The target is a thioredoxin family protein from Pseudomonadota.

Target sequence: MPTNPLQLTVYLRRYCHLCHDLLAKLQPYQQQFGLQISEIDIDTDPLLEERYGTLIPVLTDANGEEICHYFLDEAVFTAYLAKIR

Starting nanobody, numbered sequentially along the chain: AVQLQASGGGFVQPGGSLRLSCAASGFTSRIAEVGWFRQAPGKEREFVSAIFWYAPYTYYADSVKGRFTISRDNSKNTVYLQMNSLRAEDTATYYCAAAKTATTYGYREEDYEYWGQGTQVTVSS

Predicted starting complex, target first:
Amino acid sequence: MPTNPLQLTVYLRRYCHLCHDLLAKLQPYQQQFGLQISEIDIDTDPLLEERYGTLIPVLTDANGEEICHYFLDEAVFTAYLAKIR
Amino acid sequence: AVQLQASGGGFVQPGGSLRLSCAASGFTSRIAEVGWFRQAPGKEREFVSAIFWYAPYTYYADSVKGRFTISRDNSKNTVYLQMNSLRAEDTATYYCAAAKTATTYGYREEDYEYWGQGTQVTVSS
């Protein structure tokens, strides 16, 4: 049976230091667990900017549910990964 | 557009206290972080303190840590700077500023898009 890769999304903005920091902290998990991470620039869509603009970076699961924002909460994130395997 | 109004400055003796207020109006739903900066005559503007609008994160310059406390009241769109144990070197014009994007580098003036008029704080015996 084919294994579907875990789909995550990071909502972010260009020239955002917190966004770069969160992506950097995700990289080891991405390699270790084979994560598919979509990066979405919220400034390309006014509805995304309205929803996420003051909260970026935002990490969501495939259903759009927030895992964490501003900083990668590694305790929350590793609990999320353990729950879905 | 966001408008910021700083107030609460005044004259105080060393060791005294003042509370500054920064009231935001206009398109305030787009504020992620508010910071305080100060400028003494003949000196560059320097960072004092900052607070995230939607999280409990605060930052302080080393020179004010332990003496100043930043806080916010989102229902009044207002940020406060409680300044205790004031010293002569705290004499400056104090400015509040707002940023649309939160950052751990809140000390950088270029990260703030909106600036208020200053309020004067004078500490002298």

All structures and binding changes here are computational predictions, not measurements.

Is the interaction with the target likely to be reinforced by F52I+T103M? No, it is predicted to be badly undermined, and the starting nanobody remains the working design. The binder's F52, in CDR2, rests against the target's L18, Y70 and F71, a hydrophobic patch well suited to an aromatic ring. T103, in CDR3, only grazes the target's H17 and L18. The double mutant cannot be placed reliably on the target, and this step alone does not show which mutation is responsible.

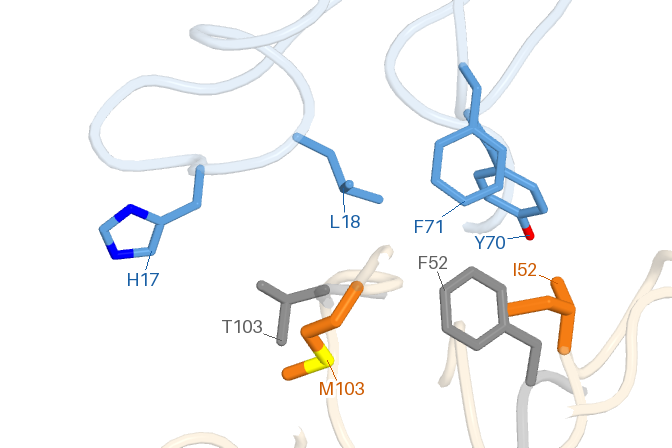
F52I+T103M, with old side chains in gray, new ones in orange, and target residues H17, L18, Y70 and F71 in blue. Here and below, any dashes link polar atoms that lie close in one sampled model; the discussion ignores those that don't recur across predictions.

Should you prioritize F52L when choosing which binders to make? No, predicted binding falls steeply, and the mutation is dropped. With leucine at this CDR2 position, the model finds no convincing way to seat the binder. Leucine is still hydrophobic, so the target's L18, Y70 and F71 probably need the broad, flat face of the phenylalanine ring.

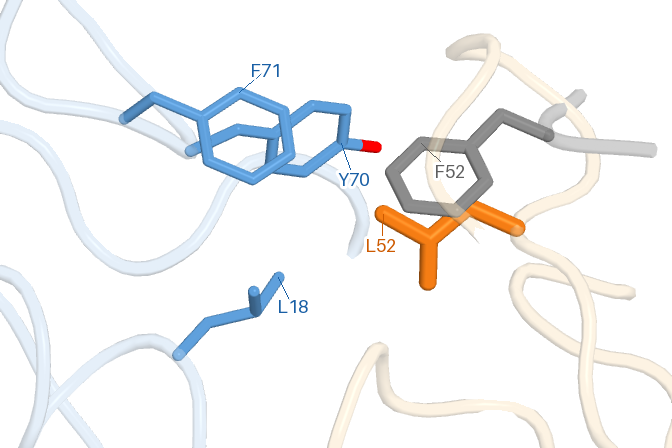
F52L beside target residues L18, Y70 and F71.

Is R30K estimated to strengthen, weaken or preserve binding? It strengthens binding, by this estimate, and joins the working design. In CDR1, both the old arginine and the new lysine form a salt bridge with E49, on a target helix. Lysine's smaller charged group may fit more comfortably, but the contacts themselves do not explain the gain.

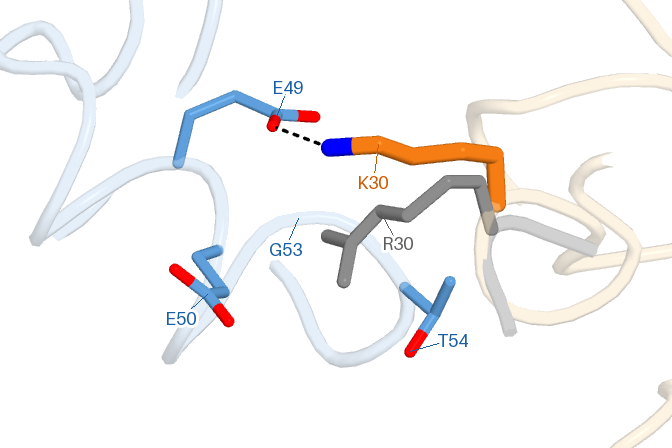
R30K with target residues E49, E50, G53 and T54.

Is S29E+I31S likely to reinforce the interaction? No, the model expects a much weaker one, so neither mutation is kept. S29 and I31 flank K30 in CDR1, and each merely brushes the target's T54, yet the variant has no dependable bound position. The added negative charge could be unwelcome near the target's E49, or the loop could rely on isoleucine for its shape. The pair does not separate these possibilities.

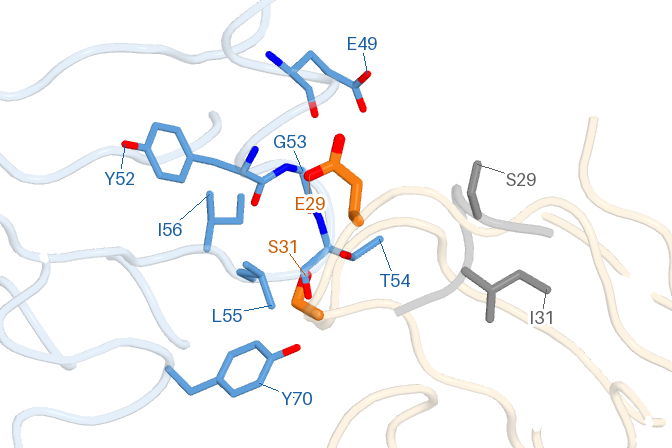
S29E+I31S laid onto the earlier design's pose, with target residues including E49, T54 and Y70.

Does T101S deserve priority among the binders to make? No, computed binding drops sharply, and threonine stays. T101, in CDR3, hydrogen-bonds to the target's R13 and nestles against its C16 and I56. Serine keeps the hydrogen bond but loses that packing. Since the two side chains differ only by a methyl group, this small nonpolar contact appears to matter a great deal.

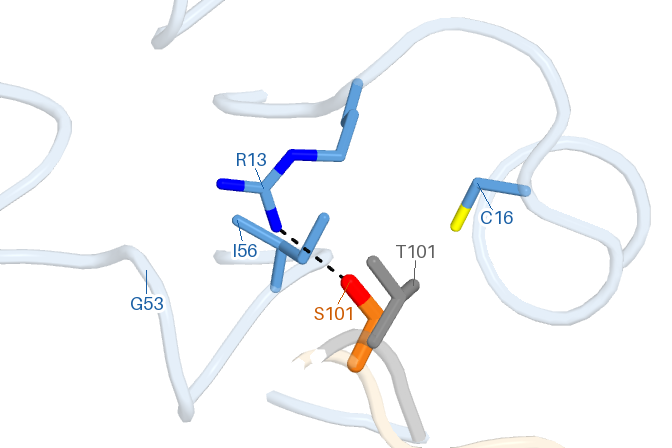
T101S among target residues R13, C16, G53 and I56.

What is the best estimate for Y57F: stronger, weaker or unchanged binding? Weaker, by this estimate, so the working design keeps tyrosine. Either ring at this CDR2 position lies against the target's F71, which leaves the loss unexplained by the contacts. The tyrosine hydroxyl may help orient the ring or suit a partly exposed site.

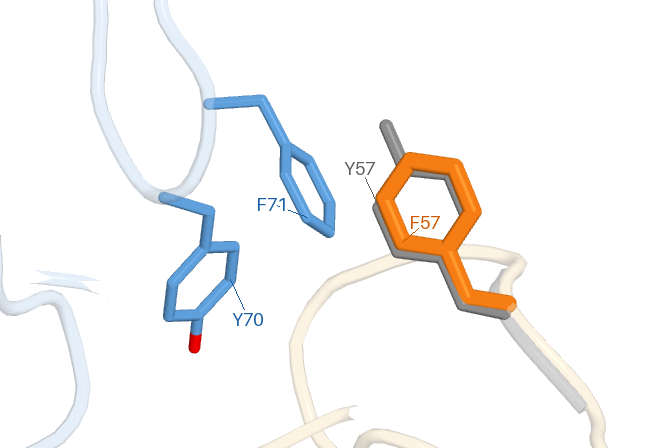
Y57F next to target residues Y70 and F71.

Would T104F be expected to reinforce the interaction? No, it is expected to undermine it severely, and it is set aside. The compact T104, in CDR3, tucks against the target's L18 and F71, whereas phenylalanine makes no lasting contact with the target. A hydrophobic patch can favor a larger side chain only if there is room, and the binder's F52 already meets these same residues. The extra ring probably does not fit.

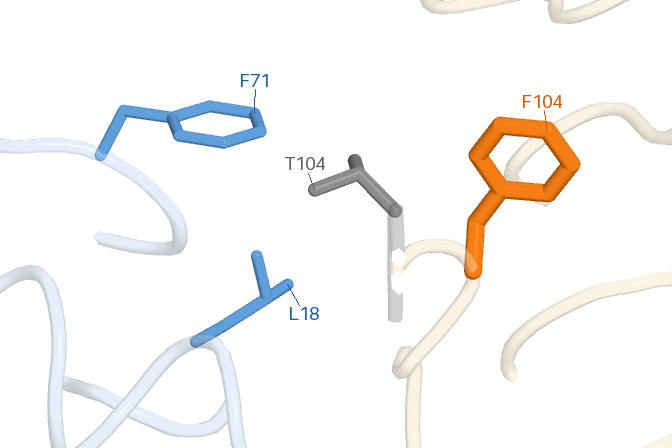
T104F with target residues L18 and F71.

Should K30G go near the top of your list? No, predicted binding falls a long way, and K30 is retained. Glycine has no side chain to form the salt bridge with the target's E49, and the binder's placement becomes uncertain. Losing the charge is a plausible cause, although glycine may also make CDR1 too flexible.

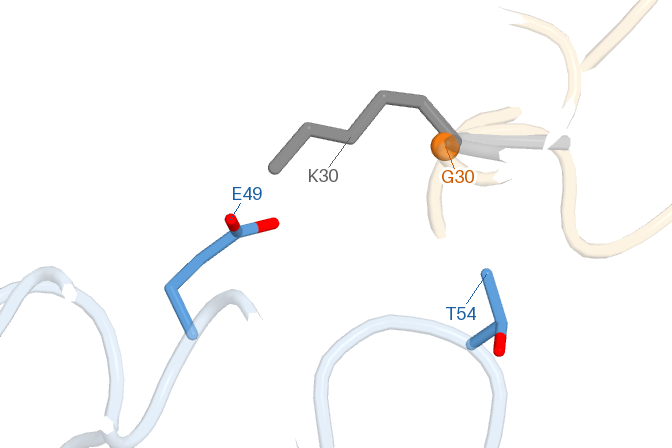
K30G laid onto the earlier design's pose, with target residues E49 and T54.

Does K30R+Y57L strengthen, weaken or preserve modelled binding? It weakens it greatly, by this estimate, and the pair is discarded. In the working design, K30 pairs with the target's E49 and Y57 leans on its F71. The variant yields no trustworthy complex to compare. Arginine at binder position 30 has already fared worse than lysine, but it did support the salt bridge, so suspicion falls more on the leucine.

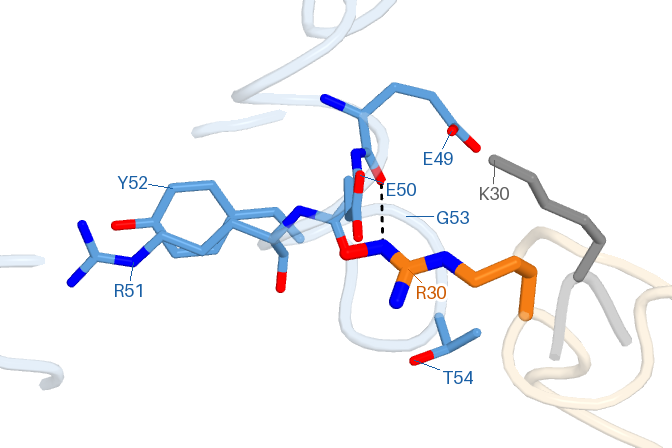
The K30R mutation of this pair, with target residues including E49, E50 and T54.

Is the interaction likely to be reinforced by Y57L alone? No, it is predicted to be heavily undermined, and Y57 stays. Even with K30 present, the model cannot settle on a binding position, so leucine could account for the previous result by itself. With phenylalanine costing less than leucine here, the target's F71 seems to prefer an aromatic partner, and tyrosine most of those tried.

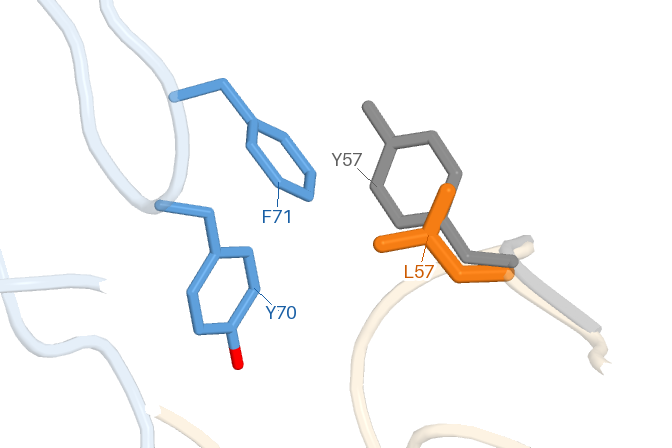
Y57L laid onto the earlier design's pose, with target residues Y70 and F71.

Should you prioritize K100G+T101R? No, computed binding is far lower, and neither mutation carries forward. K100, in CDR3, lies against the target's R13 despite their shared positive charge, while T101 hydrogen-bonds to that arginine and touches the target's C16 and I56. No reliable arrangement emerges for the variant. Glycine may loosen the loop, and arginine puts bulk and positive charge where a small threonine fitted, so either could be at fault.

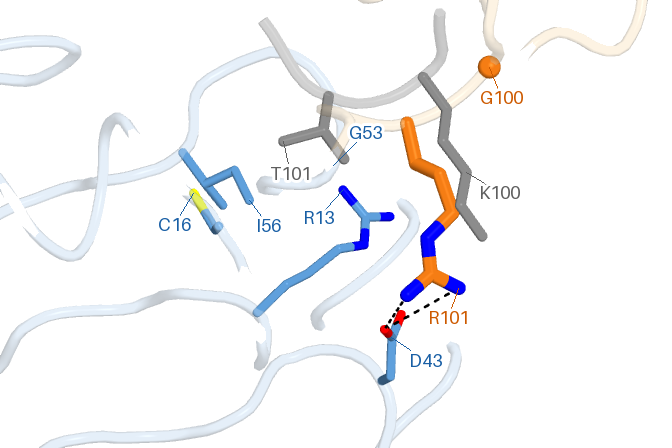
K100G+T101R with target residues R13, C16, D43, G53 and I56.

By the model's estimate, does K100R strengthen, weaken or preserve binding? It strengthens predicted binding, and the working design now carries R30K+K100R. The binder's arginine is still close to the like-charged target R13, but it no longer packs against it as lysine did, and it forms salt bridges with the target's D43 and E49. Its longer reach and broader charged group probably bring these acidic partners within range, offsetting the repulsion.

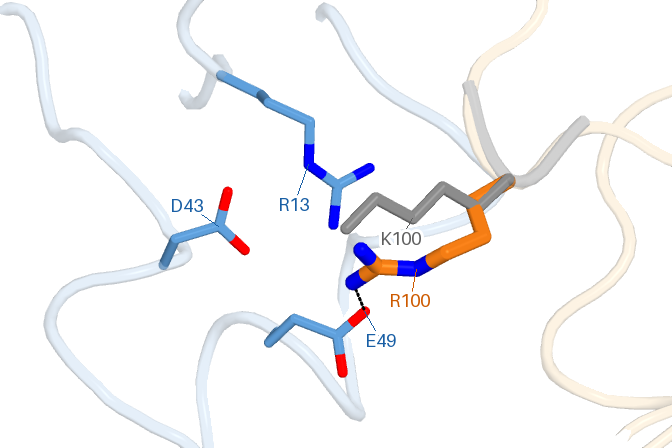
K100R with target residues R13, D43 and E49.

Is A32L+T103W likely to reinforce the hold on the target? No, the predicted hold is much poorer, and the working design is unchanged. A32, in CDR1, sits against the target's T54, and T103, in CDR3, skims its H17 and L18. With both enlarged, the binder cannot be positioned with any certainty. Crowding is a reasonable guess, though it could arise at either site.

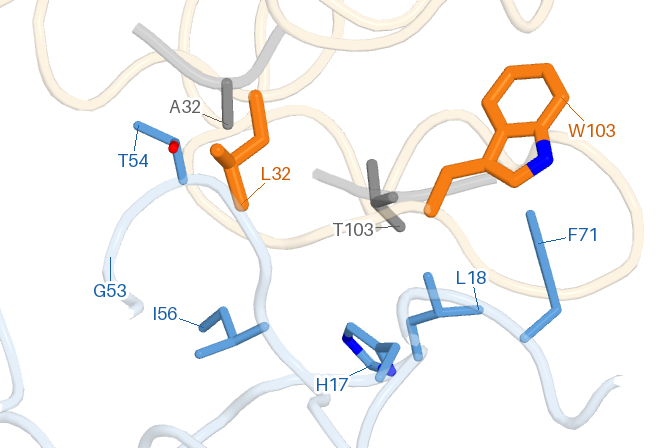
A32L+T103W with target residues including H17, L18 and T54.

Is T104S+Y105K worth prioritizing when you choose what to make? Yes, predicted binding rises, and both CDR3 mutations enter the working design. S104 keeps threonine's contact with the target's F71 but gives up the one with L18. K105 lies along the target's H17, as tyrosine did, and adds a salt bridge to D21 on the same helical stretch. Elsewhere, the binder's A102 loses contact with the target's Y70. The new charge pair may outweigh the lost packing, but neither mutation is tested alone, so the credit is shared.

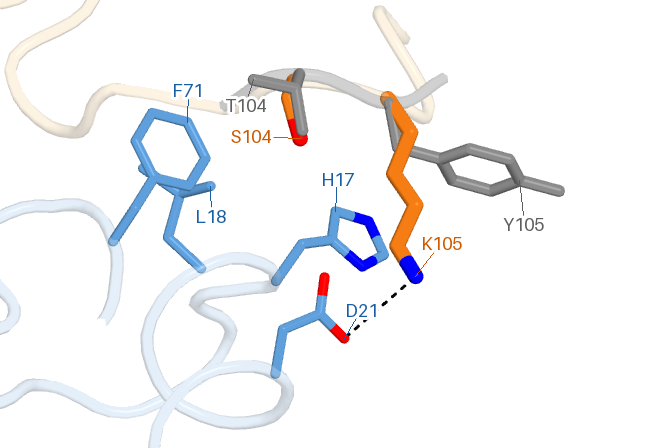
T104S+Y105K with target residues H17, L18, D21 and F71.

Would you estimate that G106L strengthens, weakens or preserves binding? It weakens it substantially, according to the model, so glycine stays. G106, in CDR3, hardly reaches the target's H17, and leucine finds no stable contact of its own. Its neighbor K105 loses both the packing with target H17 and the salt bridge with D21. Contacts gained by the binder's A102 with target Y70, and by S104 with target H17, do not compensate. Glycine probably permits a loop shape that holds K105 in position.

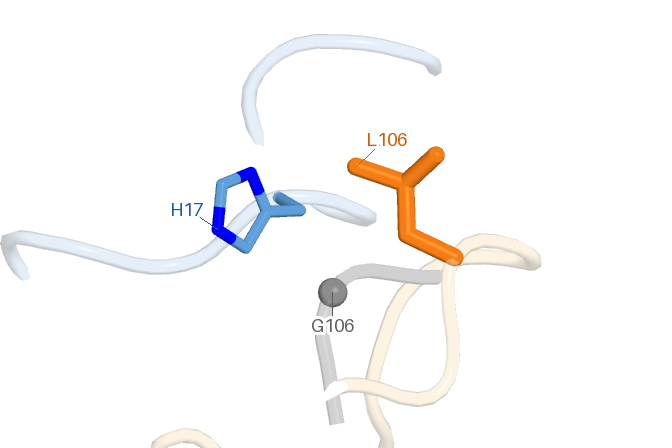
G106L near target residue H17.

Is the interaction likely to be reinforced by Y59I? No, it is predicted to be undermined, and the mutation is left out. Y59, in CDR2, makes only glancing contact with the target's F71, and isoleucine makes none that persists. The binder's A102 regains contact with target Y70 and its R108 hydrogen-bonds to target H17, but K105 loses its salt bridge to target D21. A mutation at the rim thus seems able to shift how CDR3 meets the target.

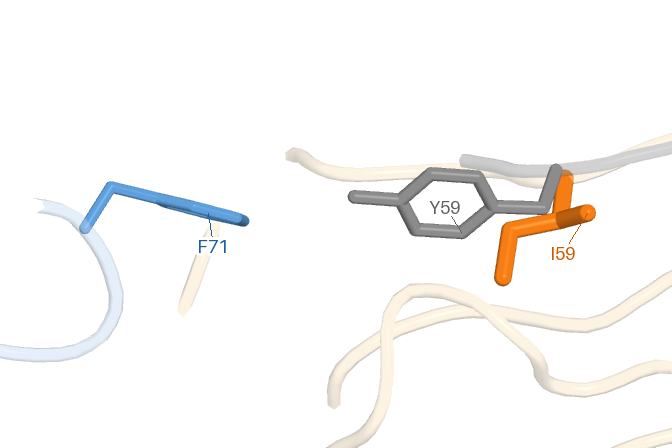
Y59I near target residue F71.

Should you give priority to F52L+K105Y? No, predicted binding plunges, and the pair is not adopted. The mutations remove both the CDR2 ring that meets the target's L18, Y70 and F71 and the CDR3 charge that pairs with its D21, leaving no well-defined complex. F52L was very damaging on its own and may suffice to explain this, so the cost of K105Y remains unknown.

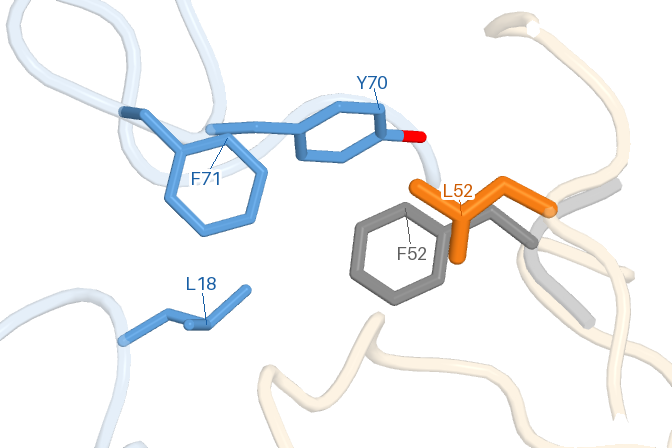
The F52L mutation of this pair, with target residues L18, Y70 and F71.

The best design overall carries R30K+K100R+T104S+Y105K. It is predicted to bind far better than the starting nanobody, and its interface is modelled with confidence.

Its sequence is: AVQLQASGGGFVQPGGSLRLSCAASGFTSKIAEVGWFRQAPGKEREFVSAIFWYAPYTYYADSVKGRFTISRDNSKNTVYLQMNSLRAEDTATYYCAAARTATSKGYREEDYEYWGQGTQVTVSS

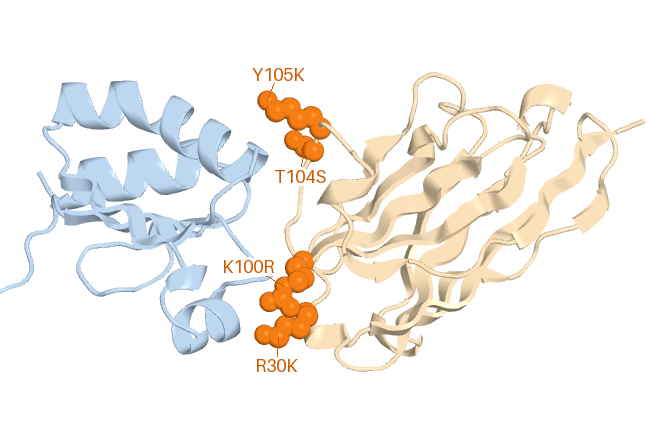
The whole final complex, with the target in pale blue, the binder in pale orange, and side chains that differ from the start as orange spheres.

For this target, the predictions favor aromatic side chains in CDR2, with phenylalanine at binder position 52 against the target's L18, Y70 and F71, and tyrosine at 57 against F71. In CDR3 they favor threonine at 101, which combines a hydrogen bond to target R13 with packing against C16 and I56, and a small serine or threonine at 104 beside target F71. The binder's A32 and Y54 on target T54, and A55 on target Y70, complete the packed surface, though none is varied alone.

Around that surface, the predictions favor positive charges facing the target's acidic residues. Lysine at binder position 30 and arginine at 100 both pair with target E49, while the bridge from R100 to target D43 is not seen in the final complex. Lysine at 105, introduced together with S104, reaches target D21. The preferred basic residue depends on the site, so lysine and arginine are worth comparing.

The predictions argue against replacing the rings at binder positions 52, 57 or 59 with aliphatic side chains, trimming T101 to serine or K30 to glycine, and adding bulk at 104 or 106. They also call for care with residues that scarcely meet the target, such as Y59 and G106, which appear to help keep other contacts in place.